Target, a purine nucleoside phosphorylase from Peptoniphilaceae: MKIRDFKALRFDISKRPYDFSASLGEKGLNENVNSFLNHLNVESSRVYFMNQTHSDHCVVLDDDHAEEDYFGFSIVPDTDALITSKKGIALVSRISDCTPVLLYDPIKGVQACIHSGWRPTVKKLPQIALDKMRERYGSLPKDIYAYIGPCIGRESFQVGKEVSEAWRDSFPFHREVIRYSDAEHDYIDMKLTHIRMLQQMGVPDDHITVNIADTFTDPRYHSYRRDKPDFGSNALVSIIK

Starting design, a 74-residue minibinder: QESDEERRERLKRKGEKMKKKLKRRRKKKGGKKDEDAEEVEEEALDELLEEIGDENGGDLRLPYILMLRAIISQ

The site centred on a target strand running from I208 to N211 and the loop residue I212 after it. Nearby lay the target's nonpolar I195, aromatic Y147 and charged R4, R154, E155 and D205. The binder paired backbone to backbone with this stretch through G58, L60 and L62, while its second helix faced target R154 and its third helix began beside target I195.

All structures and outcomes here were computed, and none has been confirmed by experiment. Mutations always refer to the binder, and each trial was compared with the best design up to that point, called the working design.

## Trial 1: L60F

Judged against the starting design, L60F conferred no change in predicted binding. On the binder's short strand, phenylalanine kept leucine's backbone hydrogen bond with target V210 and added packing against target I212. Meanwhile, binder D4 lost its salt bridge to target K2, and binder R61 its hydrogen bond to the backbone of target D206. Gains and losses may have cancelled, and leucine stayed.

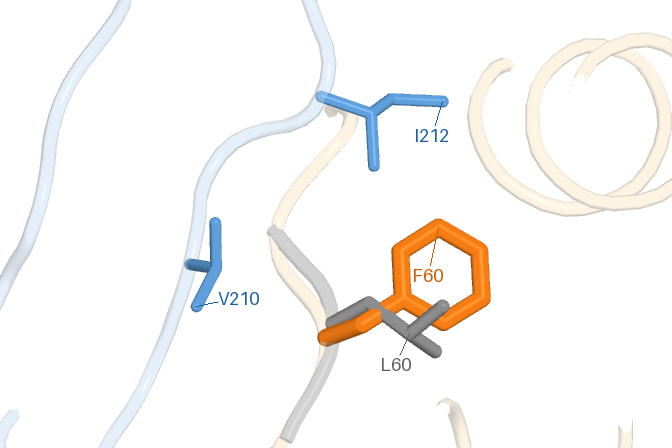
L60F beside target V210 and I212, with the old side chain in gray, the new one in orange and target residues in blue. The close-ups each come from a single predicted structure, whose polar contacts are dashed; the description keeps to bonds found in a majority of the models.

## Trial 2: L62F

If tested, L62F was expected to come out behind the working design. At the start of the third helix, both residues lay against target I195, D205 and I208 and shared a backbone hydrogen bond with I208. These contacts did not explain the loss, though the ring may have fitted less comfortably, and binder D4 now sat near the like charge of target D5. The mutation was dropped.

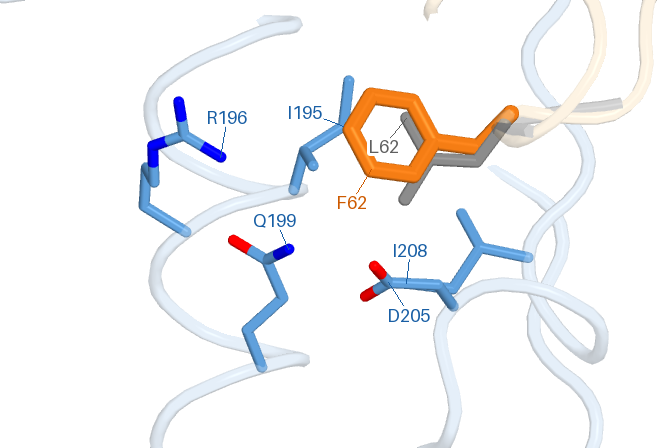
L62F among target I195, D205 and I208.

## Trial 3: L60I

The L60I variant was predicted to bind more strongly than the working design, and replaced it. Isoleucine preserved the backbone bond to target V210 and reached target I212, as did binder E50, although binder D4 lost its salt bridge to target K2. Phenylalanine had also reached I212 without benefit, so shape probably mattered: isoleucine branches close to the backbone, which suits a strand.

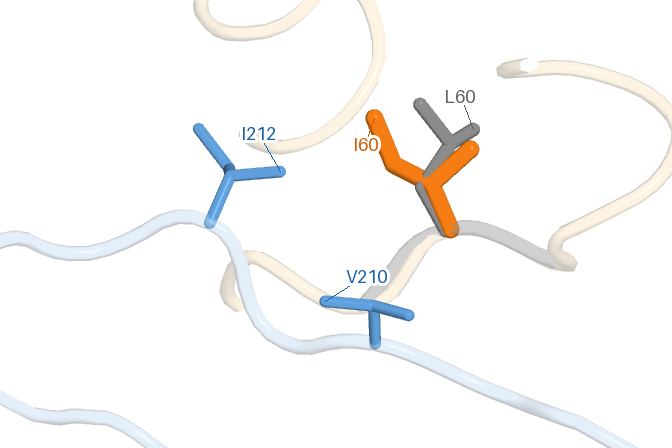
L60I next to target V210 and I212.

## Trial 4: M18Q

Compared with the working design, M18Q left modelled binding essentially unchanged. Neither methionine nor the more polar glutamine made lasting contact with the target from this position in the first helix, so the interface presumably had little to gain or lose. Methionine remained.

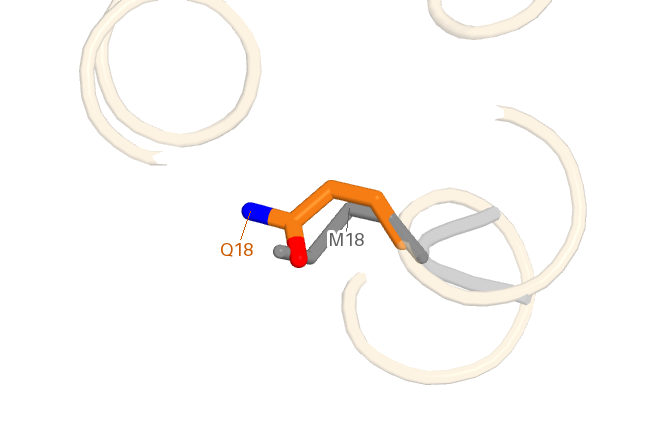
M18Q, with no target residue near enough to be drawn.

## Trial 5: E42G

In a test, E42G was expected to finish level with the working design. Glutamate, on the second helix, had rested against target R154 and formed a salt bridge with it. Glycine kept only the hydrogen bond from its backbone to that arginine, suggesting that the side chain contributed little. The mutation was not adopted.

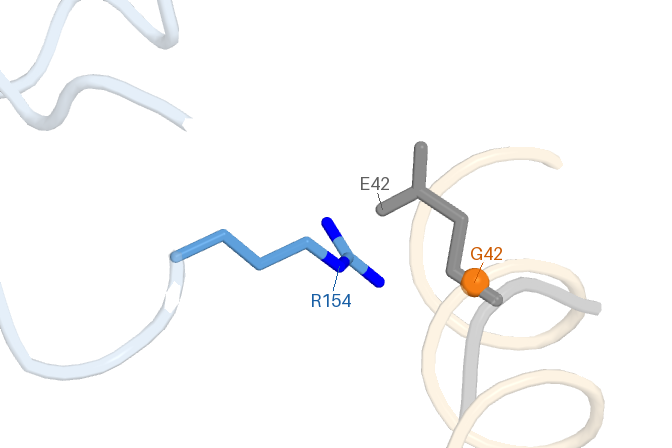
E42G beside target R154.

## Trial 6: E50I+G58L+D59E

The E50I+G58L+D59E variant was predicted to bind far more weakly than the working design and was discarded. Beforehand, binder E50 and G58 had engaged target I212, while binder D59 had formed a salt bridge with target R4 and hydrogen bonds with target Y147 and N211. The variant could not be placed reliably on the target, leaving its contacts unknown. Leucine may have strained the loop at 58, but no mutation could be singled out.

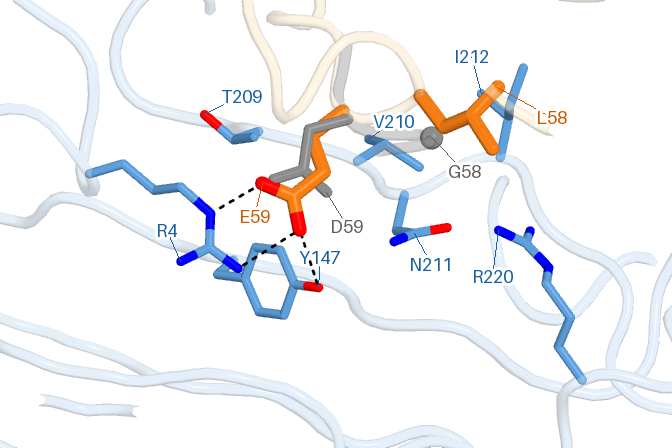
G58L and D59E near target R4, Y147, N211 and I212.

## Trial 7: E42L

Set against the working design, E42L made no appreciable difference to computed binding. Leucine gave up the salt bridge to target R154 but retained the packing and the backbone hydrogen bond. Arginine's long stem offers a surface for nonpolar neighbours, and the charge at 42 again seemed dispensable. The working design stood.

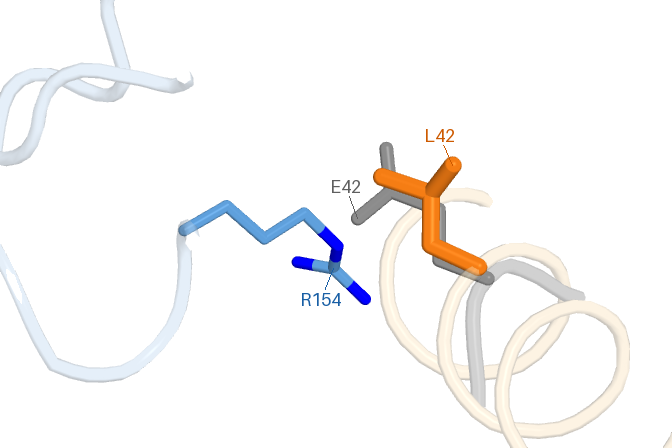
E42L against target R154.

## Trial 8: E42K+D46A+D59L

If tested, E42K+D46A+D59L was expected to trail the working design. Lysine brought a positive charge close to target R154, and alanine removed the binder's other salt bridge to it, although binder E39 formed a new one. Leucine at 59 touched target Y147, T209 and N211 but lost aspartate's hydrogen bonds and its salt bridge to target R4. Any of these polar changes could have been responsible, and the set was dropped.

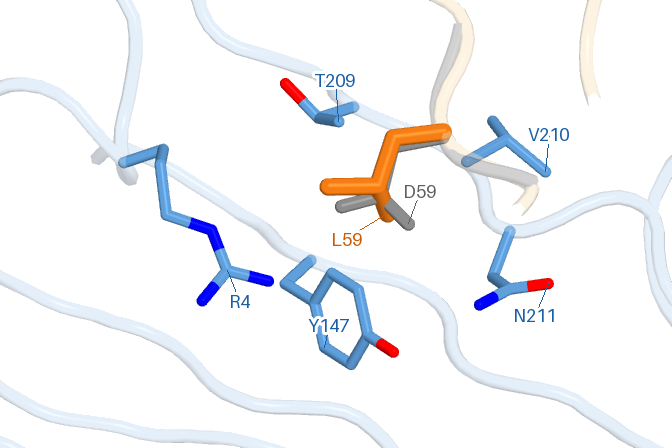
D59L among target R4, Y147, T209 and N211.

## Trial 9: E42Q+D59E+A70S

The E42Q+D59E+A70S variant had predicted binding on par with the working design. Glutamine still leaned on target R154, without the salt bridge or backbone bond, and position 70 in the third helix had no stable contact either way. Glutamate at 59 kept the salt bridge to target R4 and the hydrogen bond to target Y147, but not the one to target N211. The longer acid seemed an adequate substitute, though nothing was carried forward.

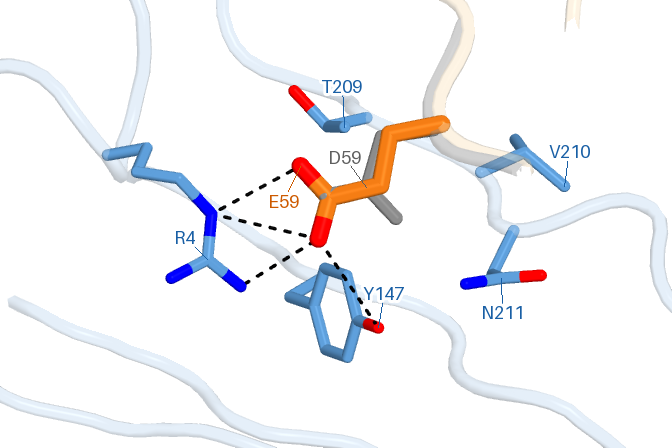
D59E facing target R4, Y147, T209 and N211.

## Trial 10: G58A

Judged against the working design, G58A conferred diminished binding in the prediction. The loop kept its backbone hydrogen bond with target I212, but alanine added no contact, and binder E50 no longer touched I212. Glycine can adopt backbone angles that are costly for other residues, so even a methyl group may have disturbed the approach to the strand. Glycine stayed.

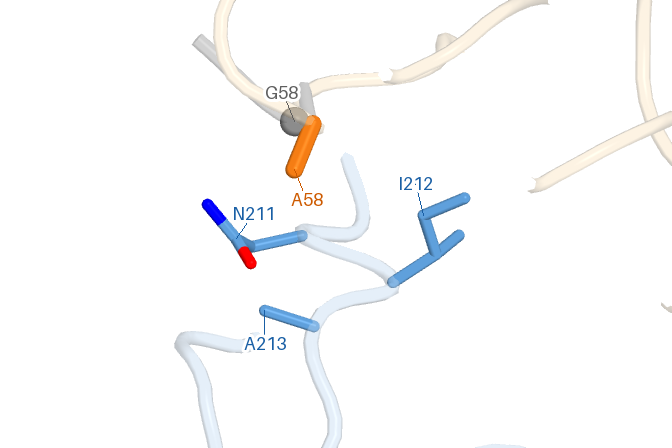
G58A near target N211, I212 and A213.

## Trial 11: G58F

Put to a test, G58F was expected to fall behind the working design. Phenylalanine held the backbone bond and added packing with target I212 and A213, but binder E50 lost contact with I212 and binder R61 lost its hydrogen bond to target D206. With small and large replacements both unfavourable, the loop probably depended on glycine's flexibility or small size. The mutation was set aside.

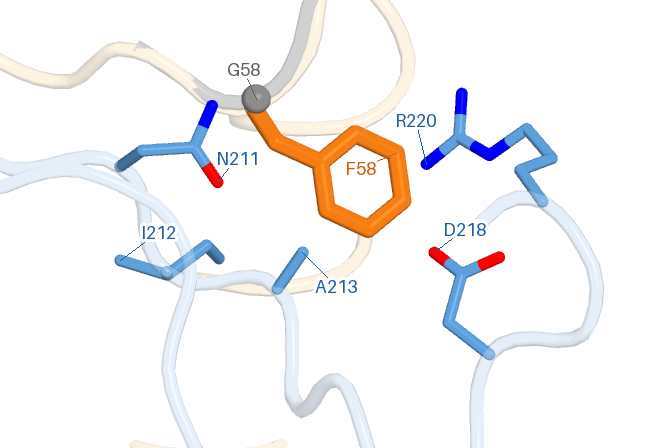
G58F alongside target N211, I212 and A213.

## Trial 12: E42S+L49R+L66A

The E42S+L49R+L66A variant was predicted to bind much more weakly than the working design and was not kept. Serine made only a hydrogen bond to target R154. Binder L49 had grazed target I212, whereas arginine sat near the like charge of R154. In the third helix, alanine lost leucine's faint contacts with target R196, Q199 and D205. Since position 42 had tolerated even glycine, repulsion at 49 or lost support from either leucine seemed likelier causes.

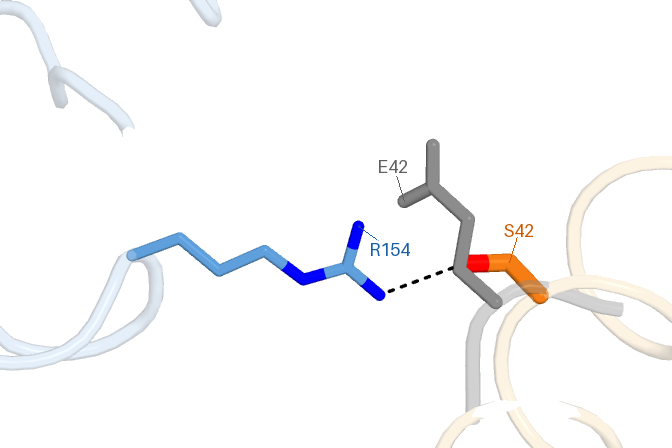
E42S next to target R154.

## Trial 13: E42L+E43R+E50I

Relative to the working design, E42L+E43R+E50I conferred improved predicted binding, and all three second-helix mutations were carried forward. Leucine at 42 lost the salt bridge but still lay against target R154, and isoleucine at 50 gave target I212 a nonpolar partner in place of an acid. Binder E43 had only brushed R154, whereas arginine formed a salt bridge with target E155. Binder E39 also gained a salt bridge to R154. E42L alone had been neutral, which pointed to the other two mutations or to the combination.

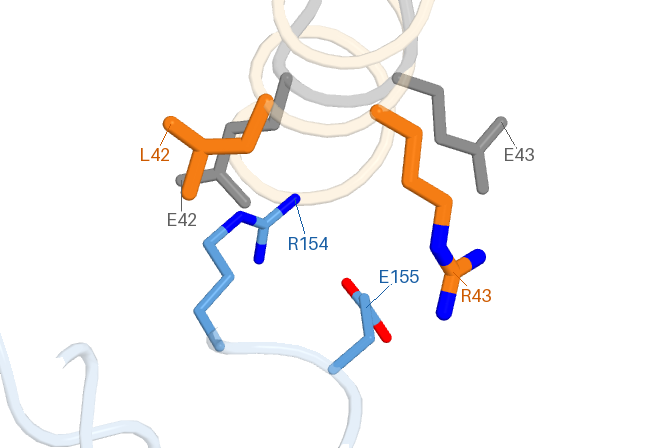
E42L and E43R opposite target R154 and E155.

## Trial 14: L62A

If tested, L62A was expected to come out level with the new working design. Alanine lost contact with target D205 but still met target I195 and I208 and kept the backbone bond. Binder I65 and L66 now touched I195, perhaps compensating for the smaller side chain. The salt bridges from binder E39 to target R154 and from binder R43 to target E155 also disappeared, at no evident net cost. Leucine was retained.

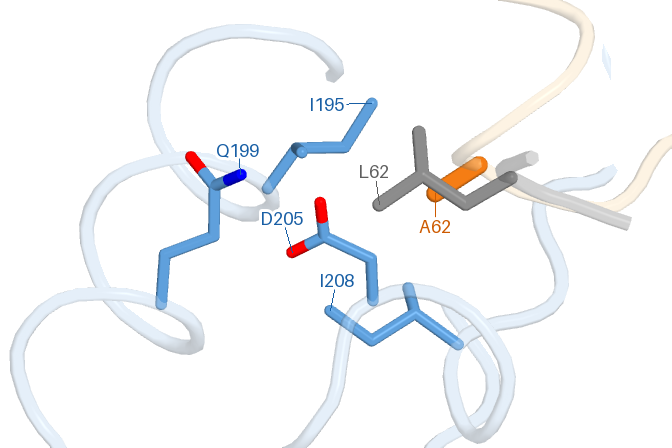
L62A among target I195, D205 and I208.

## Trial 15: G31I+E51K+D59E

The G31I+E51K+D59E variant was computed to bind about as well as the working design. Binder positions 31, in a loop, and 51, in the second helix, had no persistent target contact before or after. Glutamate at 59 lost the hydrogen bonds to target Y147 and N211 but kept the salt bridge to target R4, hinting that charge mattered more than those bonds. None of the mutations was kept.

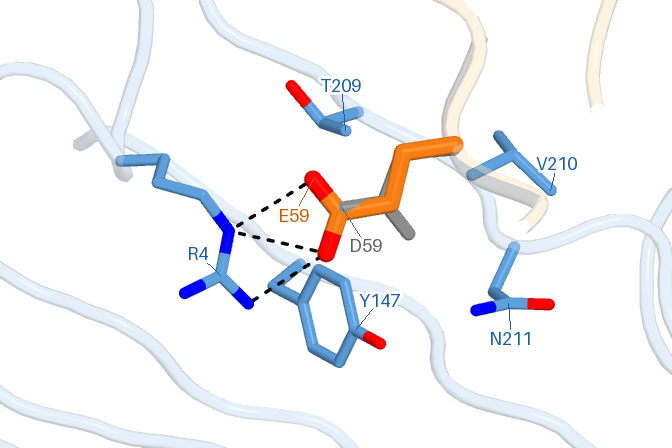
D59E near target R4, Y147 and N211.

## Trial 16: E39R

Judged against the working design, E39R brought no real change in predicted binding. From the second helix, glutamate had formed salt bridges with target R154 and R179 while lying near the like charge of target E155. Arginine reversed the arrangement, pairing with E155 while lying near R179. This mixed patch apparently offered either charge both a partner and a penalty, and glutamate remained.

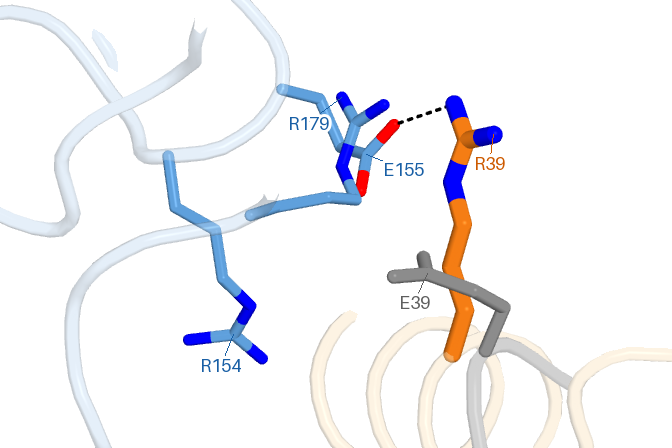
E39R beside target R154, E155 and R179.

## Trial 17: L42F+L62N+L66T

In a test, L42F+L62N+L66T was expected to land far behind the working design. Phenylalanine still touched target R154 but lost the backbone bond, and binder D46 lost its salt bridge there. Asparagine at 62 held on to target I208 but not to target I195 or D205, and threonine lost the light contacts of binder L66. Polar residues probably suited the surface around I195 poorly, though the losses at R154 could also have counted. The set was rejected.

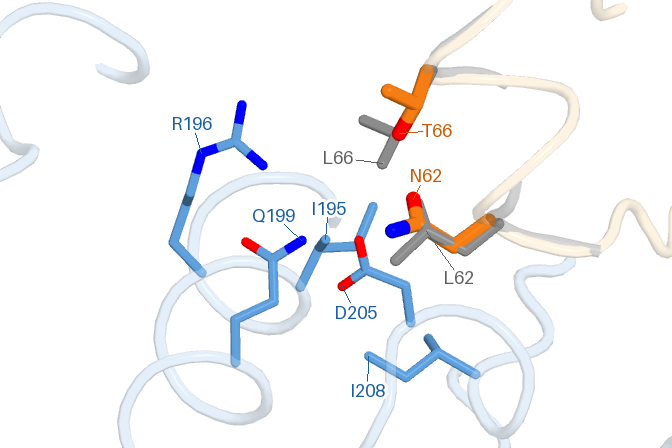
L62N and L66T near target I195, R196, Q199, D205 and I208.

## Trial 18: D59E+L62M+L66P

The D59E+L62M+L66P variant had far weaker predicted binding than the working design and was dropped. Glutamate kept the salt bridge to target R4, and methionine reproduced leucine's contacts. Proline made no lasting contact, while binder I60 and I65 came away from target I212 and V210, respectively. D59E had been tolerated in other combinations, so a plausible cause was proline, which lacks the amide hydrogen that a helix needs for its hydrogen bonds. An effect of methionine could not be excluded.

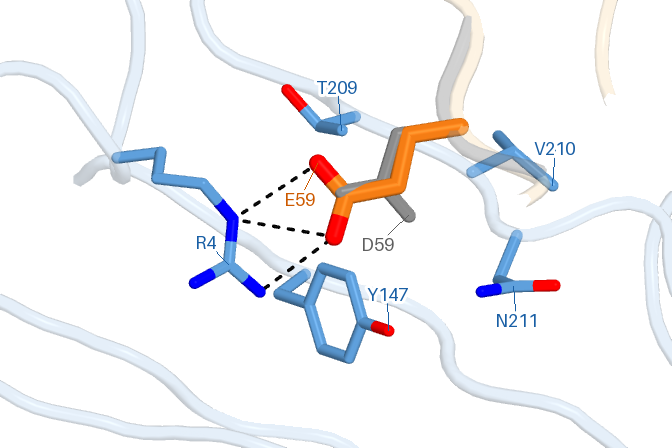
D59E beside target R4, Y147 and T209.

## The resulting design

The best design overall carried E42L+E43R+E50I+L60I and was predicted to bind far better than the starting design.

Final sequence: QESDEERRERLKRKGEKMKKKLKRRRKKKGGKKDEDAEEVELRALDELLIEIGDENGGDIRLPYILMLRAIISQ

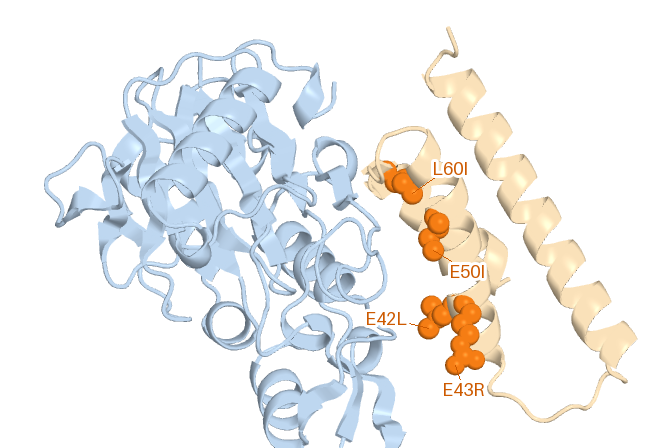
The final complex, with the target in pale blue, the binder in pale orange and side chains that differ from the start as orange spheres.

The predictions favoured a binder whose positions 58, 60 and 62 paired with the backbone of target I212, V210 and I208. They preferred glycine at 58, isoleucine at 60 and a nonpolar, nonaromatic residue such as leucine or alanine at 62, with either acid at 59 to meet target R4. On the second helix, the favoured design combined isoleucine at 50 against target I212, arginine at 43 opposite target E155 and aspartate at 46 opposite target R154, although their separate contributions were unresolved. Binder positions 39 and 42 were permissive.

The predictions argued against replacing binder G58 or placing phenylalanine at 62. Less certainly, because these changes came in groups, they also disfavoured a polar residue at 62, loss of the acids at 46 and 59, positive charge at 42 or 49 beside target R154, and exchanging binder L66 for a small, polar or helix-breaking residue.